The target was the flagellar protein FliJ.

Target sequence: MTRKKRSQRLKPVQKLAGQGEKDASRALGQSQQALAEQEARLEQLRSYREEYRQMFEGKDRAVDPRRLRDERAFLARLDEVIRQQEGVVQSNMAEFEDKREGWIEARSRVNALDRAAERYRSGEQREQDKREQRDQDELAGRRSQD

Starting binder sequence: MEEILRRAEELLEMVKAIKDKESAQRAIDFIKDLLQVVEDDPDLNDHDKEYIKVLLEMELNVVKLIKRTGDLTLKKPVIRAIRHIIAAMRRLMS

The two are predicted to dock like this:
Amino acid sequence: MTRKKRSQRLKPVQKLAGQGEKDASRALGQSQQALAEQEARLEQLRSYREEYRQMFEGKDRAVDPRRLRDERAFLARLDEVIRQQEGVVQSNMAEFEDKREGWIEARSRVNALDRAAERYRSGEQREQDKREQRDQDELAGRRSQD
Amino acid sequence: MEEILRRAEELLEMVKAIKDKESAQRAIDFIKDLLQVVEDDPDLNDHDKEYIKVLLEMELNVVKLIKRTGDLTLKKPVIRAIRHIIAAMRRLMS
Repeated sequence: MTRKKRSQRLKPVQKLAGQGEKDASRALGQSQQALAEQEARLEQLRSYREEYRQMFEGKDRAVDPRRLRDERAFLARLDEVIRQQEGVVQSNMAEFEDKREGWIEARSRVNALDRAAERYRSGEQREQDKREQRDQDELAGRRSQD
Repeated sequence: MEEILRRAEELLEMVKAIKDKESAQRAIDFIKDLLQVVEDDPDLNDHDKEYIKVLLEMELNVVKLIKRTGDLTLKKPVIRAIRHIIAAMRRLMS
């Protein structure tokens, strides 16, 4: 094994790129699941906000002032939690987009290496064909001398 | 997190059983204890703790309102919310 062909020397790089794409795909899937979870939490909090708003606004307006103050404070806290969760969803969206771009890049590297490997194999086959043609020409020429 | 889920399931039954100030107070005390269990849980991250705590604190406020007013129609939204908390805990544990 004195020399490996270019296509054979590329195989370890292709393997590394393939593992990188698998790692990127896993990270992307994890970020997608995390985003979906945070979106579901936000939707549930918004549903709670509407339910409690209807509950409080549907009550008799002769409610004692202390109860009215408590209800307002409760809804204000819920609004703050919703704002915080909206920020969390935005952060998870950014993470998802980052992982998606990373996966696209990793996949592009795999594709580029596959194309390079194919070009090398094609060139190596042509050089082998030329060598075989020369050998057959030499055999034919050797026979004609004699 | 198994303890939180078990206690949330017990809380659901306690809320269904609220009929007077004493049963409302027992639910109030139970929610306060559950809030401490969530705070002390070693497996929940800070974000998940805050989410569960906020939901429980919201229900604590509504049960306090039930106790103060005697308005048992408020049990329905509390029951619905606790079922959501239970579902959220199951997702976190899976």

All structures here were computed, so every effect on binding is a prediction rather than a measurement.

## Round 1: D48→K

The binder substitution D48→K ranked far worse than the starting design, which remained the reference (the best design so far). D48, on binder helix 3, had formed a salt bridge with target R41, whereas the variant could not be placed reliably on FliJ. Lysine probably turned that attraction into repulsion.

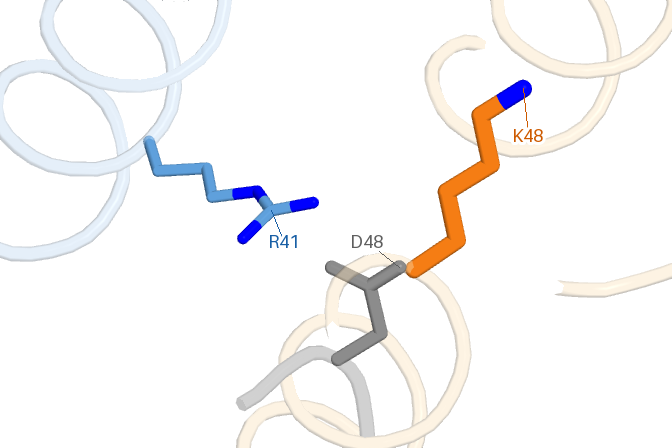
D48→K beside target R41, with the old side chain in gray, the new one in orange and the target residue in blue. The close-ups each come from a single predicted structure, whose polar contacts are dashed; the description keeps to bonds found in a majority of the models.

## Round 2: I4→V + H47→N

I4→V + H47→N was predicted to improve binding and became the reference. Position 4, on helix 1, made no lasting target contact with either side chain. On helix 3, H47 had hydrogen-bonded to target Q38 and R41 and rested against V88, while asparagine only grazed Q38 and R41. Elsewhere, binder D71 reached target R67, and binder M58 left target Y48. These contacts did not explain the gain, and neither substitution was tested alone.

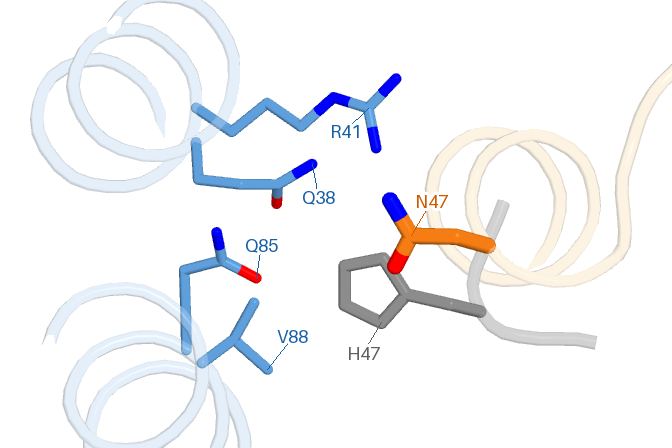
H47→N with target Q38, R41, Q85 and V88.

## Round 3: L55→I + M58→I

L55→I + M58→I was predicted to be neutral and was not kept. Both helix 3 isoleucines touched target Y48, and I58 retained methionine's contacts with target F74 and L78. The binder shifted, gaining a salt bridge from its E50 to target R77 but losing one from its R68 to target D70. Gains and losses may have cancelled.

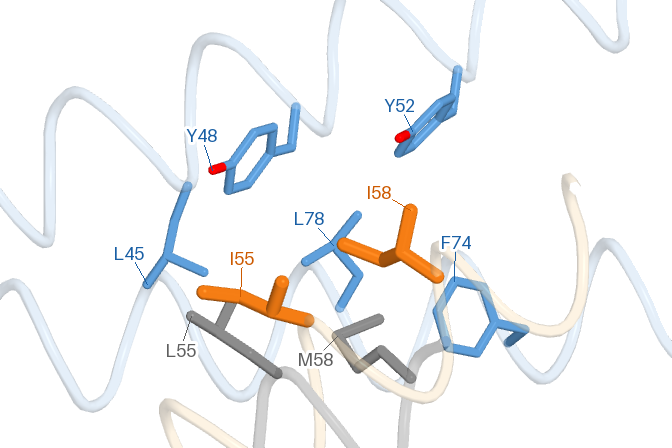
L55→I + M58→I among target L45, Y48, Y52, F74 and L78.

## Round 4: L74→H

With L74→H the design ranked better, giving a new reference. Histidine on helix 4 lay against target M55, as leucine had, but the binder moved. Its V54 gained target F74 and L78, and its E57 also met F74, while its M58 left L78 and its E59 and V62 left target Y52. The benefit may have come from this repositioning.

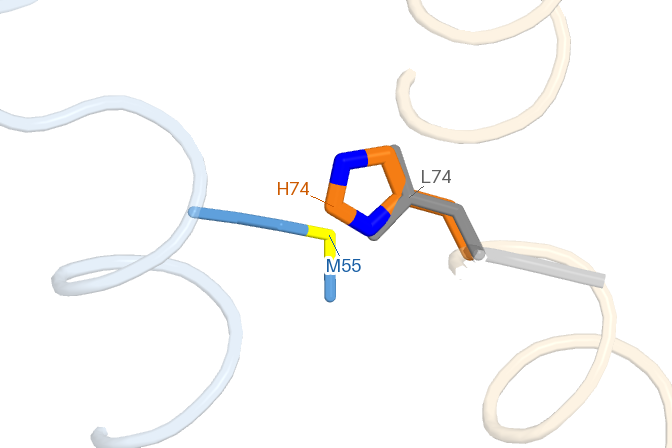
L74→H near target M55, with the old binder superimposed on the new pose.

## Round 5: V54→S + L65→Y

V54→S + L65→Y was predicted to be strongly deleterious, and no dependable complex emerged. On helix 3, V54 had nestled among target F74, L78 and V81, and L65 against target M55 and F56. Small, polar serine may have left the first hydrophobic patch poorly covered, or tyrosine may have crowded the second. Their effects could not be separated.

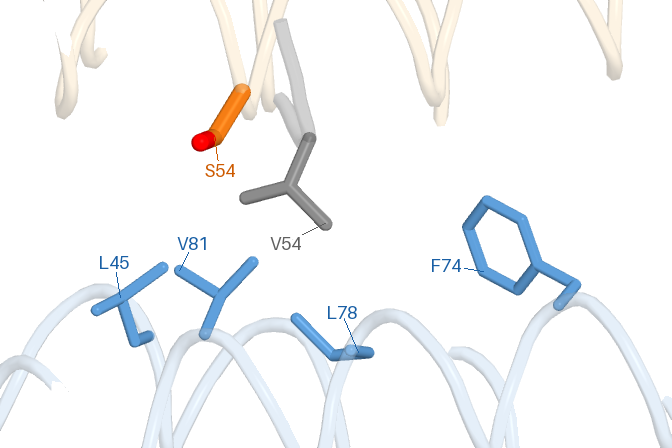
V54→S facing target L45, F74, L78 and V81.

## Round 6: N47→Q + E50→W

The pair N47→Q + E50→W ranked worse. Both original helix 3 residues had only brushed FliJ, whereas glutamine met target V88 and tryptophan covered target V81 and Q84. However, the binder shifted, and its V54 and E57 lost the contacts gained in round 4. Accommodating the bulky ring may have cost better packing nearby, although tryptophan was not tested alone.

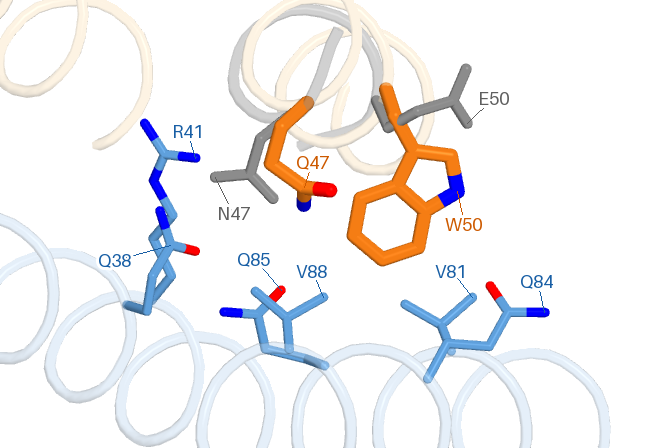
N47→Q + E50→W near target V81, Q84 and V88, with the old binder overlaid on the new pose.

## Round 7: V62→T

V62→T left the ranking about the same, so valine stayed. Threonine, similar in size and branching, preserved this helix 3 contact with target M55, though binder P77 lost its own contact there. The site appeared to tolerate a hydroxyl group without profiting from it.

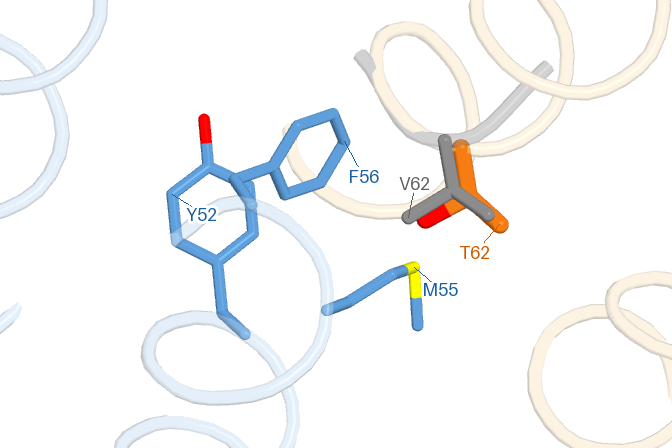
V62→T beside target Y52, M55 and F56.

## Round 8: D48→E

D48→E was predicted to impair binding. Both acids formed the salt bridge with target R41, so the contacts alone did not account for the loss. Together with round 1, this suggested that the position needed both a negative charge and aspartate's shorter reach.

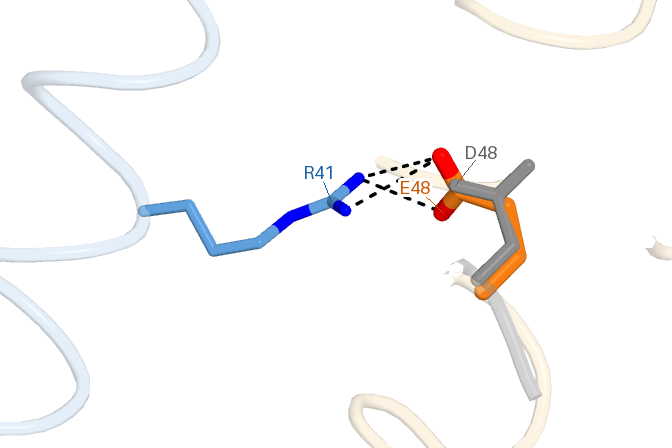
D48→E opposite target R41.

## Round 9: R91→K

R91→K ranked level with the reference and was not adopted. Lysine kept the helix 4 salt bridge to target E37 and also leaned against that residue. Either positive side chain seemed adequate.

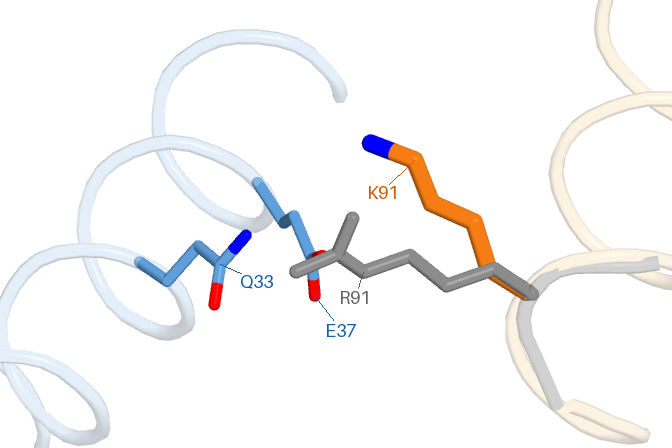
R91→K with target Q33 and E37.

## Round 10: E57→K + R68→L

E57→K + R68→L ranked far worse, leaving the binder's placement uncertain. On helix 3, E57 had touched target F74 and formed a salt bridge with target R77. Binder R68 had paired with target D60 while lying against the like-charged target R67. Lysine probably repelled R77, and leucine could not pair with D60, so either change or both could have been responsible.

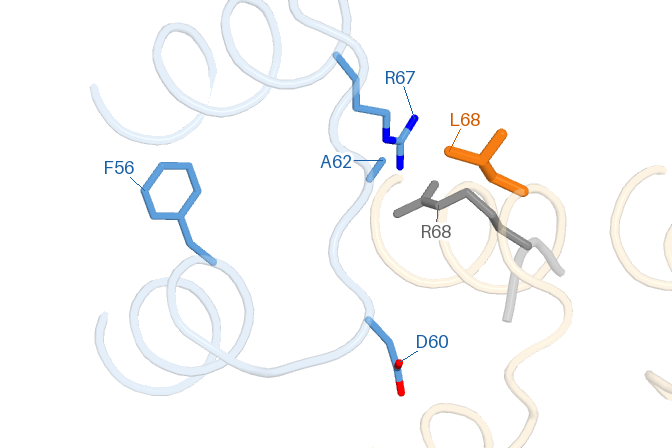
R68→L among target F56, D60, A62 and R67.

## Round 11: H74→N

The predicted effect of H74→N was neutral, and histidine was retained. Asparagine touched target M55, as histidine and leucine both had. That shared contact could not explain why the polar residues appeared to suit this position better than leucine.

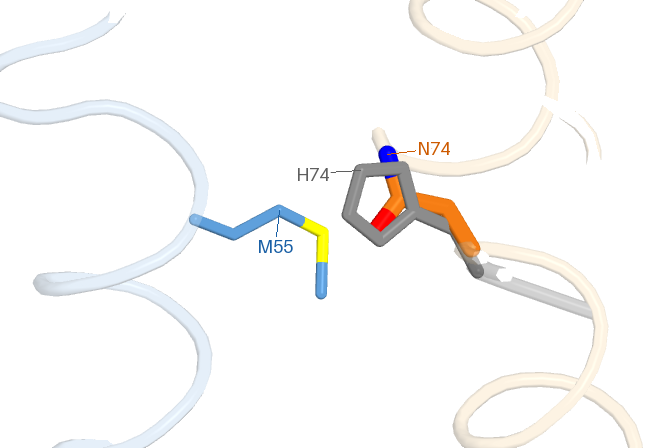
H74→N next to target M55.

## Round 12: M58→F

M58→F was predicted to be beneficial and was carried into the reference. Like methionine just before it, phenylalanine contacted target Y48, Y52 and F74, but its rigid ring plausibly fitted this aromatic cluster better. On helix 4, binder R80 and A81 gained backbone hydrogen bonds with target Y48, and binder P77 met target E51. In exchange, binder N61 lost a hydrogen bond to target Y52, and binder L65 and H74 left target M55.

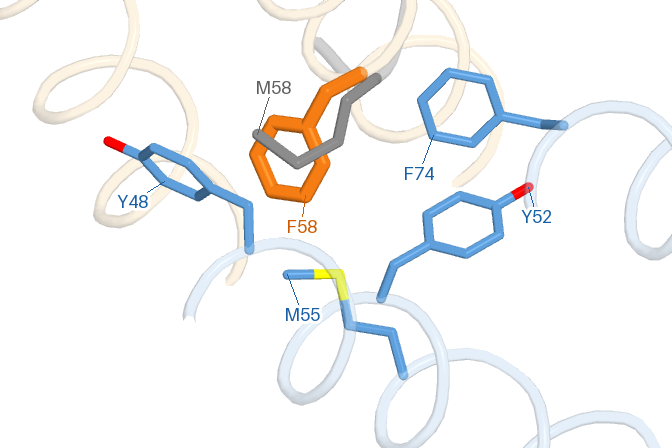
M58→F among target Y48, Y52, M55 and F74.

## Round 13: R91→K

Tried on the updated reference, R91→K again made little difference to the ranking. Arginine now merely rested against target E37, and lysine restored the salt bridge. This pairing at the end of the interface apparently added little, and arginine stayed.

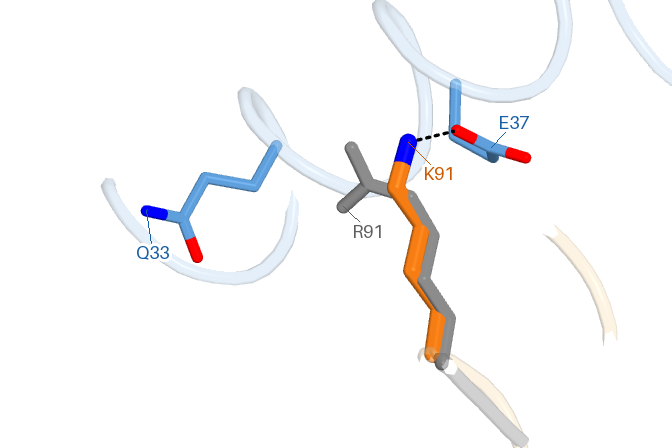
R91→K alongside target Q33 and E37.

## Round 14: A81→Y

A81→Y ranked worse. Alanine on helix 4 had sat against target Y48 and made a backbone hydrogen bond with it. Tyrosine still touched Y48 and added a hydrogen bond to target E51, but binder positions 80 and 81 both lost their backbone bonds with Y48. A small side chain probably allowed a closer approach.

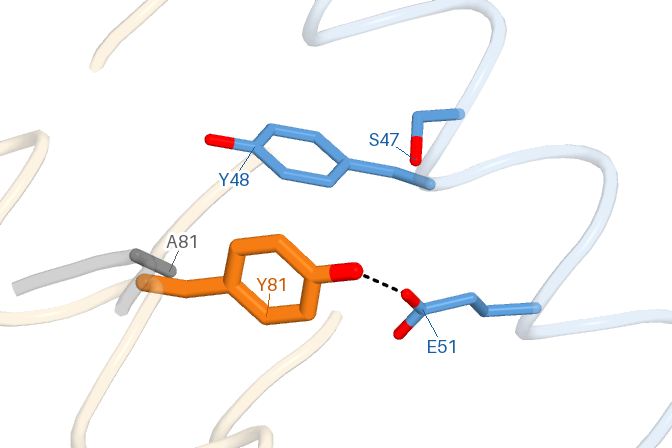
A81→Y beside target S47, Y48 and E51.

## Round 15: Y51→K + L55→I

Y51→K + L55→I was predicted to impair binding severely and yielded no credible bound arrangement. On helix 3, Y51 had lain against target R41 and L45 and hydrogen-bonded to target Q44, while L55 had touched target Y48. Lysine was the likelier cause, since it replaced a ring with a positive charge near R41 and since L55→I had been tolerated in round 3. Neither was isolated, however.

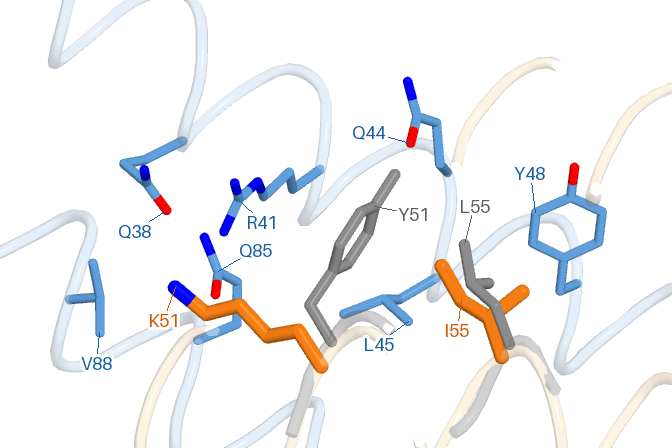
Y51→K + L55→I near target R41, Q44, L45 and Y48, with the variant superimposed on the earlier design's pose.

## Round 16: N47→Q + R91→K

N47→Q + R91→K ranked about the same, leaving the reference unchanged. Glutamine touched target V88 as asparagine had, and lysine again formed a salt bridge with target E37. Glutamine's tolerance here hinted that tryptophan had been the problem in round 6.

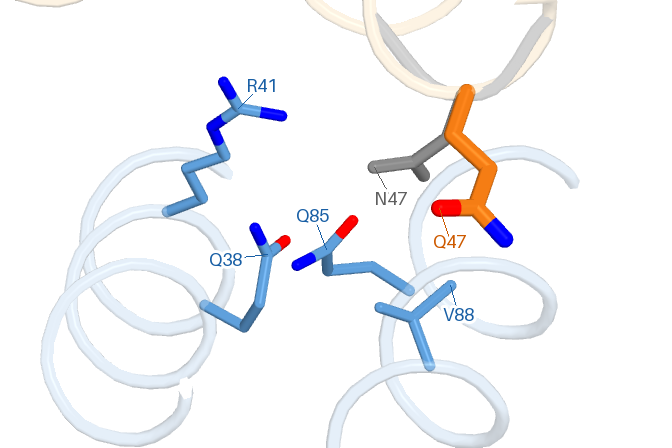
N47→Q with target Q38, R41, Q85 and V88.

## The final design

The best design carried I4→V + H47→N + L74→H + M58→F. It ranked far better than the start and had a confidently predicted interface.

Final sequence: MEEVLRRAEELLEMVKAIKDKESAQRAIDFIKDLLQVVEDDPDLNDNDKEYIKVLLEFELNVVKLIKRTGDLTHKKPVIRAIRHIIAAMRRLMS

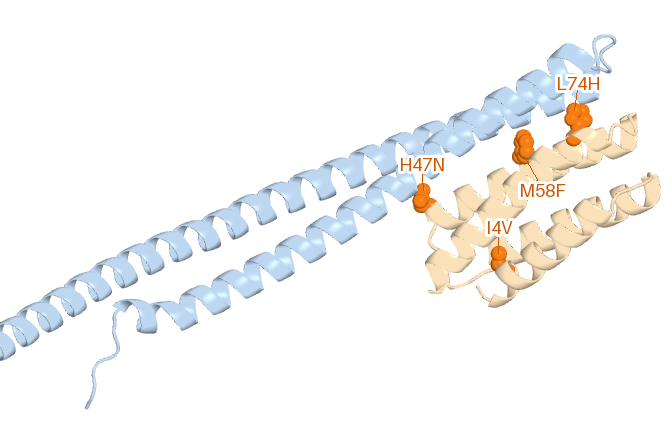
The final complex, with FliJ in pale blue, the binder in pale orange and side chains that differ from the start as orange spheres.

## What the predictions favored

The predictions favored a hydrophobic center on binder helix 3: phenylalanine at 58 among target Y48, Y52 and F74, and a compact nonpolar residue at 54 against target F74, L78 and V81. Binder Y51 and L65 extended this surface to target L45 and F56. Alongside it, they favored complementary charges, with aspartate at 48 facing target R41, an acid at 57 facing target R77 and arginine at 68 facing target D60. The evidence for positions 51, 54, 57, 65 and 68 came only from paired substitutions.

On helix 4, they favored a small residue at 81 beside target Y48, and histidine or asparagine at 74. Binder positions 47, 62 and 91 tolerated conservative changes. The changes to avoid, by these predictions, were positive charges facing target R41 or R77, a longer acid at 48, polar residues in the hydrophobic center, and bulky rings that gained local contacts at the expense of the surrounding fit.